# Fitting an antibody around a thioredoxin tryptophan

An exposed tryptophan sits just before the active-site cysteines of thioredoxin, a small redox protein. Our target was a thioredoxin from the PACMAD clade of grasses, and our binder an antibody Fv. Every structure and binding outcome here was computed, and none was measured.

The target: MASEEGQVIACHTKAEFESQMNKAKDAGKLVVIDFTASWCGPCRFIAPVFVELAKKFTNAIFLKVDVDELKEVAAEYKIEAMPSFIFIKNGNKVDTIVGARKEEILAKVEQHAATASA

The starting antibody: VH: QVHLVQSGAEVKEPGSSVTVSCKASGGTFRKDHISWVRQAPGQGLEWMGGIILVFGKITSAQRFQGRVTFTADESTTTVYMDLSSLRSDDTAVYYCARNVNFFGFYPNDDDDDDLNSWGQGTLVTVSS VL: EIVMTQSPATLSLSSGERATLSCRASRSVEPFLAWYQQKPGQAPRLLIYDASNRATGFSARFAGSGSGTEFTLTISSLQSEDSAIYYCQQLFDYHPWTFGQGTKVEIK

Co-folded model of the target and the binder:
Amino acid sequence: MASEEGQVIACHTKAEFESQMNKAKDAGKLVVIDFTASWCGPCRFIAPVFVELAKKFTNAIFLKVDVDELKEVAAEYKIEAMPSFIFIKNGNKVDTIVGARKEEILAKVEQHAATASA
Amino acid sequence: QVHLVQSGAEVKEPGSSVTVSCKASGGTFRKDHISWVRQAPGQGLEWMGGIILVFGKITSAQRFQGRVTFTADESTTTVYMDLSSLRSDDTAVYYCARNVNFFGFYPNDDDDDDLNSWGQGTLVTVSS
Amino acid sequence: EIVMTQSPATLSLSSGERATLSCRASRSVEPFLAWYQQKPGQAPRLLIYDASNRATGFSARFAGSGSGTEFTLTISSLQSEDSAIYYCQQLFDYHPWTFGQGTKVEIK
Repeated sequence: MASEEGQVIACHTKAEFESQMNKAKDAGKLVVIDFTASWCGPCRFIAPVFVELAKKFTNAIFLKVDVDELKEVAAEYKIEAMPSFIFIKNGNKVDTIVGARKEEILAKVEQHAATASA
Repeated sequence: QVHLVQSGAEVKEPGSSVTVSCKASGGTFRKDHISWVRQAPGQGLEWMGGIILVFGKITSAQRFQGRVTFTADESTTTVYMDLSSLRSDDTAVYYCARNVNFFGFYPNDDDDDDLNSWGQGTLVTVSS
Repeated sequence: EIVMTQSPATLSLSSGERATLSCRASRSVEPFLAWYQQKPGQAPRLLIYDASNRATGFSARFAGSGSGTEFTLTISSLQSEDSAIYYCQQLFDYHPWTFGQGTKVEIK
């Protein structure tokens, strides 16, 4: 219960995905979505990095979407390569990273999770 | 075990086109990224492009853009490479290959145990 | 385009010696580096994937290492059947997925 923050949330249905998106929007939180598949080697490589980012940036929502399980969601976000990371703020896409680009993913999470000029 | 079986050797005139087929068996076809790689006599390997089957996305190396395309037929589990405007320096062995590192097959069950699969190669000779 | 550079071009060693093959990328490819073995008249065979994972059917004598821009293939005790050309290929998320020019390993 109390560990929901600081973890990667796997969305197995479209309703779960939209619930998390709405929750984050209402709370004004950054959402980072990892579009992945279990058979994707680079996706498996980057998954531990994504888990560690979720632990570090507890004020952001980290979601995992399997493109075979939620094909409709993957199509909506025009996913054409994996892994793909979509950054959402206030319901709007603010950034995209394609590939297991560890350093870039960290930099973008830091950038978008920080409040502008605290 | 995944097997890639290619069509037979071809002899072509300059300016014509060739289609090389690559039939996959023994795996999950939709999960494959099928690359095409050629090797001119005595030369190294040259990646030409491929198709990401789960998304239907075609990519090609820039030097082949406009001359090469890739298609797939899921009902026959076959991928095709079409190369047009052939020249004598297109003489090579053409391989199809499953990419293990981009969409690598990490077994989710015991049946998916072959991560390296290259076709036997198809010699295309373009006469001068 | 990421350029892959292999060295040496030819490695000529006696049976039982340790072979060390080098592959350098012009930019980081993380661990997304494969090694292939190709014998005359045959298709290449995947030998190593993700820099260090040995493919099924290859002896533990073969070991891959490295990440980023520097990669090494080691054959700990060279056997006659290891005579081949070895290619590295980067499979980072950008196309084209380029090959190195190859290293020929031969037994004296």

HC and LC mark heavy- and light-chain residues, numbered sequentially along each chain; unprefixed residues, like that tryptophan, W39, are the target's. Each trial mutated the best design so far, the reference.

## Trial 1: HC F102Y/F103Q

In the third heavy-chain loop, HC F102 grazed C40, P42, A81 and M82, while HC F103 rested on W39 and M82. Modeled together, the mutations appeared to enhance binding, and both were kept.

HC Y102 packed against W39 and C40 and hydrogen-bonded to the M82 backbone, HC Q103 only brushed W39, and HC N101 gained contact with P42. Tyrosine's hydroxyl plausibly anchored the ring, though neither mutation was tested alone.

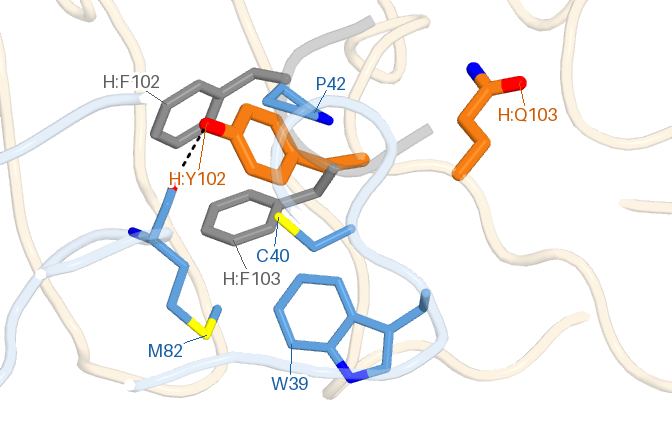
HC F102Y/F103Q near W39, C40, P42 and M82, with old side chains gray, new ones orange and target residues blue. The close-ups each come from a single predicted structure, whose polar contacts are dashed; the discussion ignores those that don't recur across predictions.

## Trial 2: HC F55S and LC P31A/Y94V

HC F55 covered V67 and I79 through M82, and LC P31 touched F45. LC Y94 met A81 and V98 and hydrogen-bonded to the M82 backbone. The variant's predicted engagement faded sharply.

No reliable pose emerged. All three side chains shrank, probably leaving hydrophobic surface uncovered.

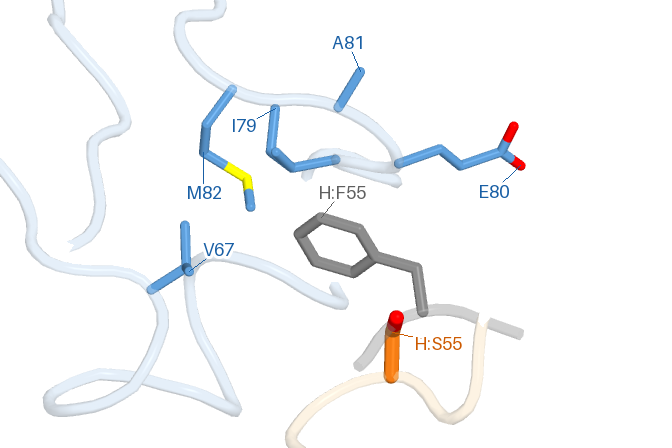
HC F55S beside V67 and I79 through M82.

## Trial 3: HC K31F/Y102M and LC Y94I

HC K31 lay against W39, and both tyrosines hydrogen-bonded to the M82 backbone. Predicted binding strength was far lower than the reference's.

The complex could not be placed confidently. Methionine and isoleucine lack hydroxyls, so losing those bonds was one possible cause.

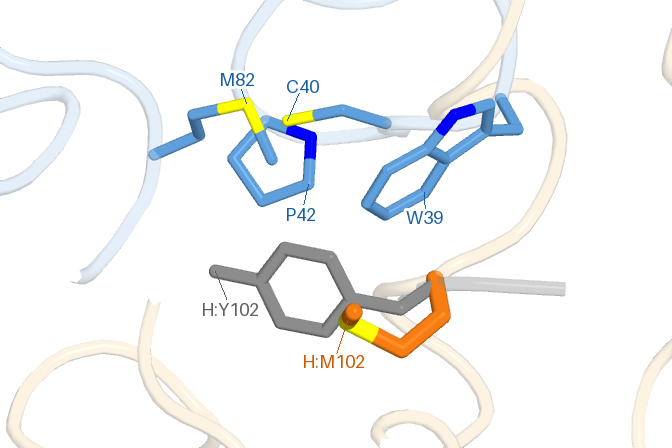
HC Y102M overlaid near W39, C40, P42 and M82.

## Trial 4: HC V54W and LC H95P

HC V54 touched W39, whereas LC H95 had no lasting contact. Relative to the reference, predicted binding deteriorated greatly.

With no trustworthy pose, the contacts could not tell us whether added bulk, a stiffer loop or their combination was responsible.

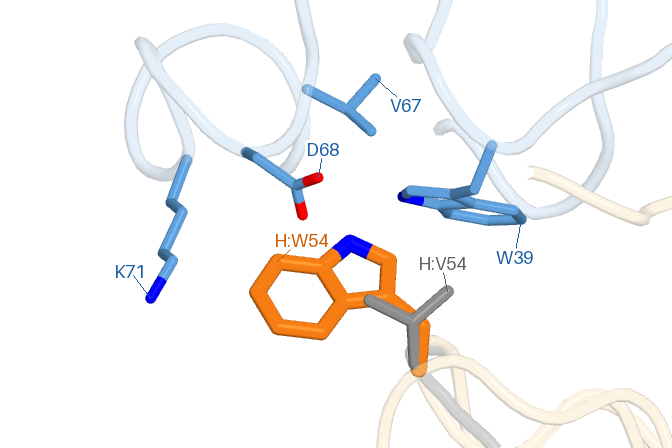
HC V54W beside W39, V67, D68 and K71.

## Trial 5: HC F55M/N101F/Y102I

HC F55 and HC Y102 held their contacts around M82, while HC N101 packed on P42 and made a backbone-to-backbone hydrogen bond with G41. In the model, this trio appeared to impair binding severely.

No convincing pose formed. Two fitted rings were gone, and a new one may have crowded P42.

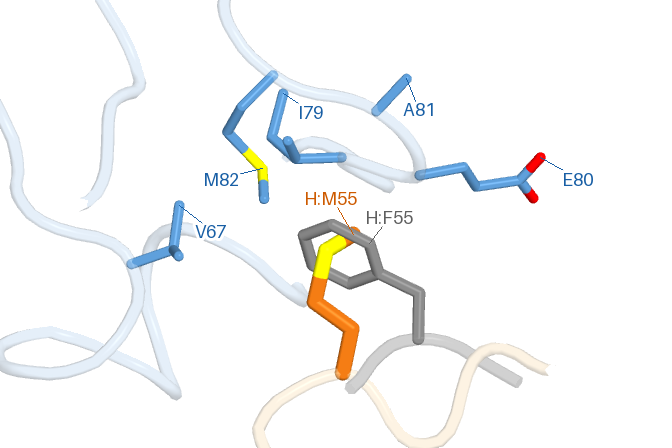
HC F55M beside V67 and I79 through M82.

## Trial 6: HC V54W/P107D and LC D93E

HC V54 touched W39, HC P107 had no steady partner, and LC D93 formed a salt bridge with R101. Predicted engagement intensified, and this variant became the reference.

HC W54 reached beyond W39 to D68 and K71, HC D107 met W39, and LC E93 kept the bridge. HC Y106 also gained contact with G41 and R44. The larger ring may have helped by covering more surface; evidently it had not been enough by itself to explain trial 4.

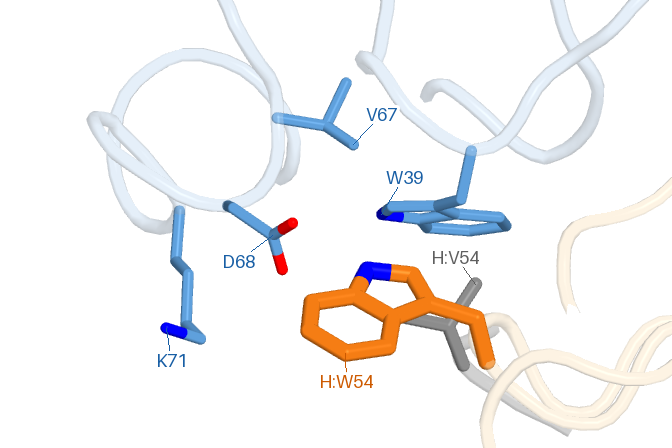
HC V54W with W39, V67, D68 and K71.

## Trial 7: HC Q103E and LC Y94Q

HC Q103 skimmed W39, and LC Y94 packed on A81 and V98. Computed binding strength fell far below the reference's.

The pose became uncertain. Either a new charge near W39 or the loss of aromatic packing could have been costly.

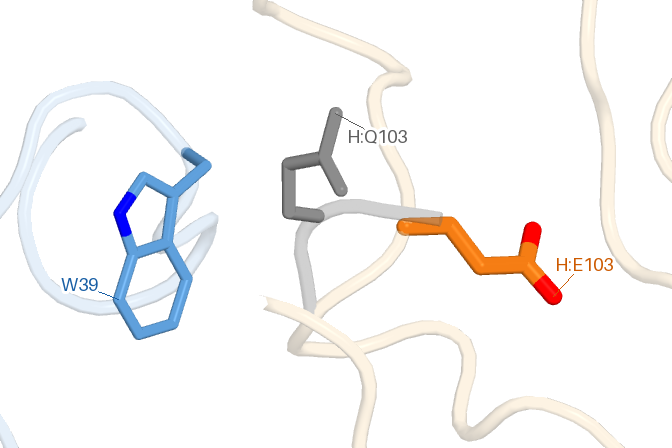
HC Q103E beside W39.

## Trial 8: HC I52V/N101T

HC I52 touched A81, and HC N101 sat against G41 and P42. Predicted binding worsened greatly.

These modest-looking mutations left no dependable pose. Valine shortens the reach toward A81, and threonine's branching may have disturbed the backbone facing G41.

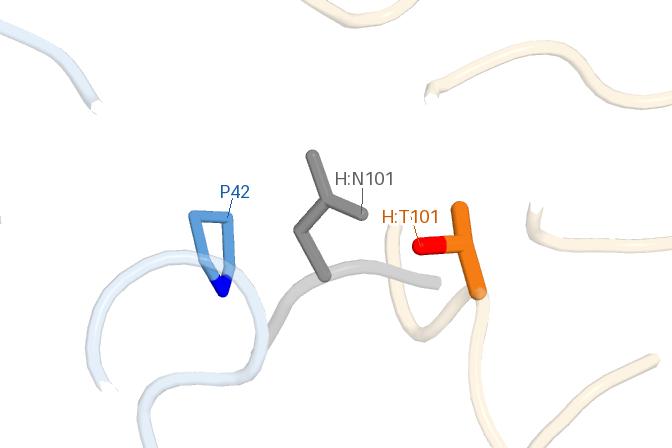
HC N101T overlaid near P42.

## Trial 9: HC K31R/K57H/Y102V

HC K31 and HC Y102 both contacted W39, while HC K57 formed a salt bridge with E80. The modeled combination appeared to weaken binding drastically.

No clear pose remained. Histidine, shorter and mostly neutral, would poorly replace the bridging lysine, and valine offers W39 no ring.

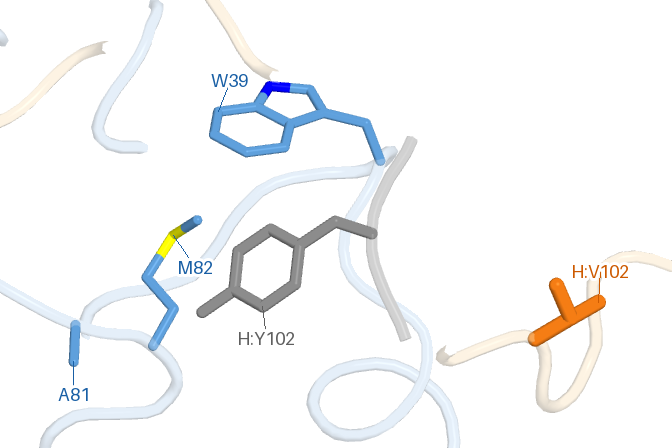
HC Y102V overlaid near W39, A81 and M82.

## Trial 10: HC N101G/D107N and LC F32L

HC N101 met G41 and P42, HC D107 touched W39, and LC F32 lay across P42, F45 and A100. Predicted engagement dropped steeply.

The model found no reliable placement. Glycine and leucine may both have withdrawn packing from P42.

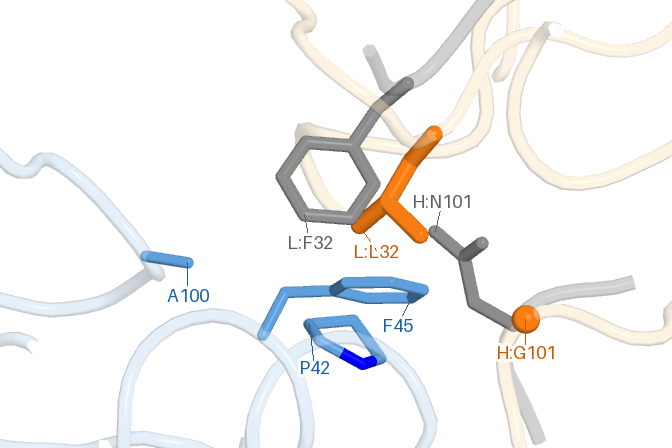
LC F32L and HC N101G near P42, F45 and A100.

## Trial 11: HC G56E and LC H95P/W97Y

None of these residues touched the target consistently. Predicted binding strength was far higher than the reference's, and all three mutations were carried forward.

The replacements made no steady contacts either, and LC Y94 lost A81, so contacts did not explain the gain. Loop shape might have. Both of trial 4's mutations were now present, suggesting that their effects depended on context.

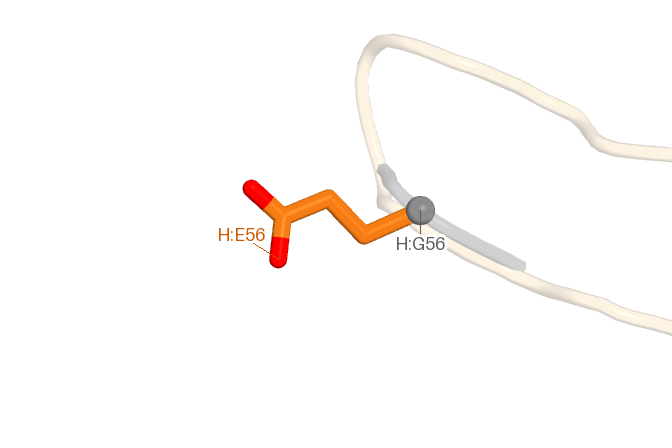
HC G56E, with no target residue near enough to draw.

## Trial 12: HC H33A/Y106N/D109S

HC Y106 packed on W39 and R44; HC H33 and HC D109 had no regular target partner. Against the reference, computed binding deteriorated sharply.

No confident pose resulted, and this trial alone could not separate lost packing from changes within the antibody.

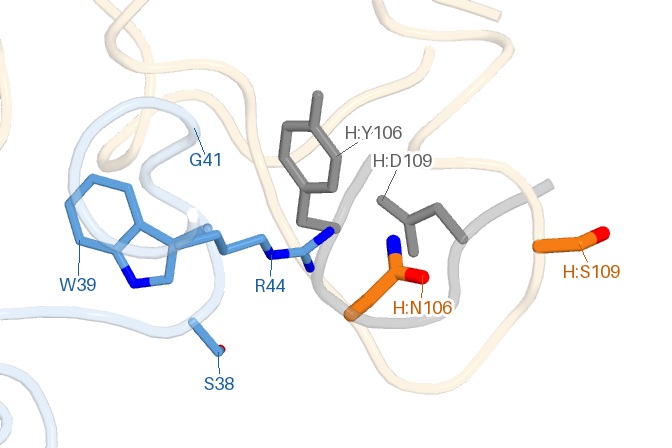
HC Y106N/D109S overlaid near S38, W39, G41 and R44.

## Trial 13: HC D32L/Y106N/D109S

HC D32, like HC D109, made no steady contact, while HC Y106 again started on W39 and R44. This set appeared to leave modeled binding about unchanged, so the reference stayed.

HC N106 barely reached S38 and W39, but HC Q103 gained a hydrogen bond to R44, perhaps compensating. The tyrosine seemed dispensable here.

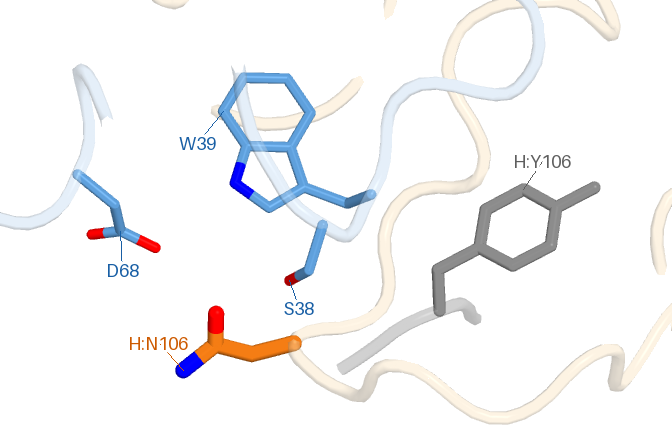
HC Y106N overlaid near S38, W39 and D68.

## Trial 14: HC D32L/H33A/Y106N

Of these three residues, only HC Y106 had steady contacts, with W39 and R44. Predicted engagement strengthened, and the variant became the reference.

None of the replacements held a contact, while HC Q103 again bonded to R44. Trial 13 had that bond too, so it could not explain the difference. Across these three related variants, HC D32L accompanied both that held a pose, hinting at an indirect role, but no mutation was isolated.

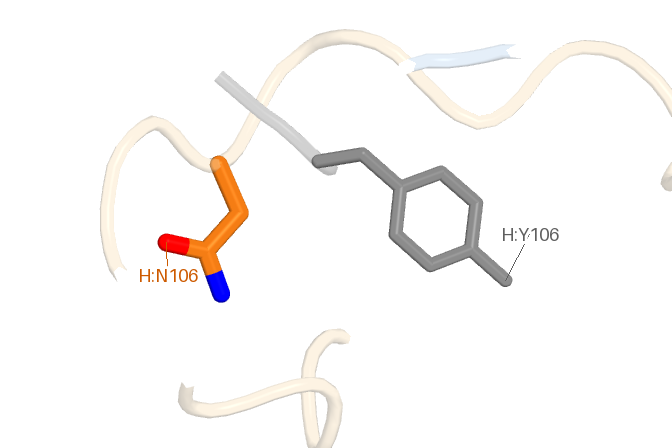
HC Y106N in overlay, with no target residue near enough to draw.

## Trial 15: HC G104L and LC F32H

HC G104 grazed W39, and LC F32 covered P42, F45 and A100. Predicted binding strength was far below the reference's.

No credible pose emerged. Leucine may have crowded the loop, while histidine is a more polar partner for that hydrophobic patch.

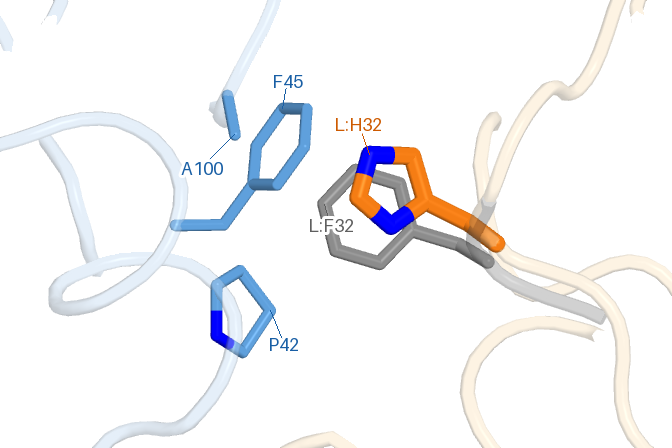
LC F32H overlaid near P42, F45 and A100.

## Trial 16: HC N101R/Y102H and LC F32L

HC N101 bonded to G41, HC Y102 packed on W39 and bonded to the M82 backbone, and LC F32 covered the patch around P42. Predicted binding declined greatly.

The pose was again unresolved. Arginine brought bulk and positive charge near R44, and the other replacements probably fitted their surfaces less fully.

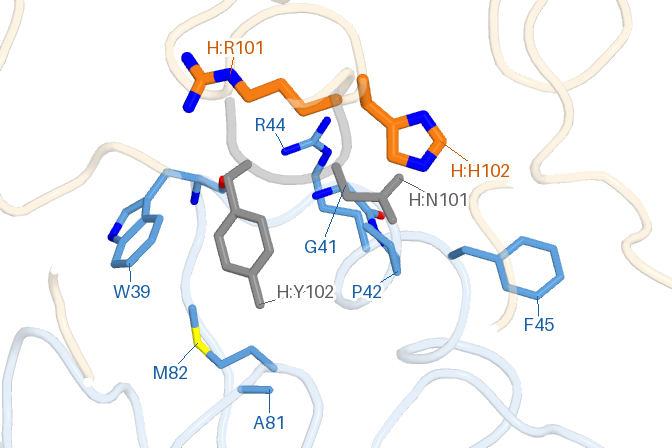
HC N101R/Y102H overlaid near W39, G41, P42, R44 and M82.

## What the target wanted

The best design came from trial 14 and carried the mutations of trials 1, 6, 11 and 14. It had a confidently modeled interface and was predicted to bind far better than the start.

Its sequence: VH: QVHLVQSGAEVKEPGSSVTVSCKASGGTFRKLAISWVRQAPGQGLEWMGGIILWFEKITSAQRFQGRVTFTADESTTTVYMDLSSLRSDDTAVYYCARNVNYQGFNDNDDDDDDLNSWGQGTLVTVSS VL: EIVMTQSPATLSLSSGERATLSCRASRSVEPFLAWYQQKPGQAPRLLIYDASNRATGFSARFAGSGSGTEFTLTISSLQSEDSAIYYCQQLFEYPPYTFGQGTKVEIK

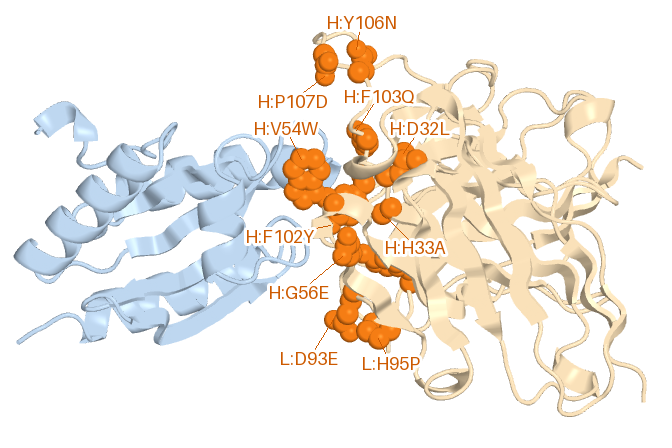
The final complex, with the target pale blue, the binder pale orange and side chains differing from the start as orange spheres.

The predictions favored aromatic cover over the target's hydrophobic surfaces: HC W54 and HC Y102 against W39, HC F55 across V67 and I79 through M82, and LC F32 over P42, F45 and A100. HC I52 on A81, LC P31 on F45 and LC F92 on R101 added packing.

Polar groups completed the fit. HC Y102 bonded to the M82 backbone, HC N101 to G41 through its own backbone, and HC Q103 to R44 and the W39 backbone. Complementary charges paired HC K31 with D68, HC K57 with E80 and LC E93 with R101.

The predictions disfavored combinations that replaced HC F55, HC N101, HC Y102, LC F32 or LC Y94, often with smaller or nonaromatic side chains, although individual blame remained uncertain. They favored preserving that core while exploring neighboring loop positions, where even residues without target contacts could matter.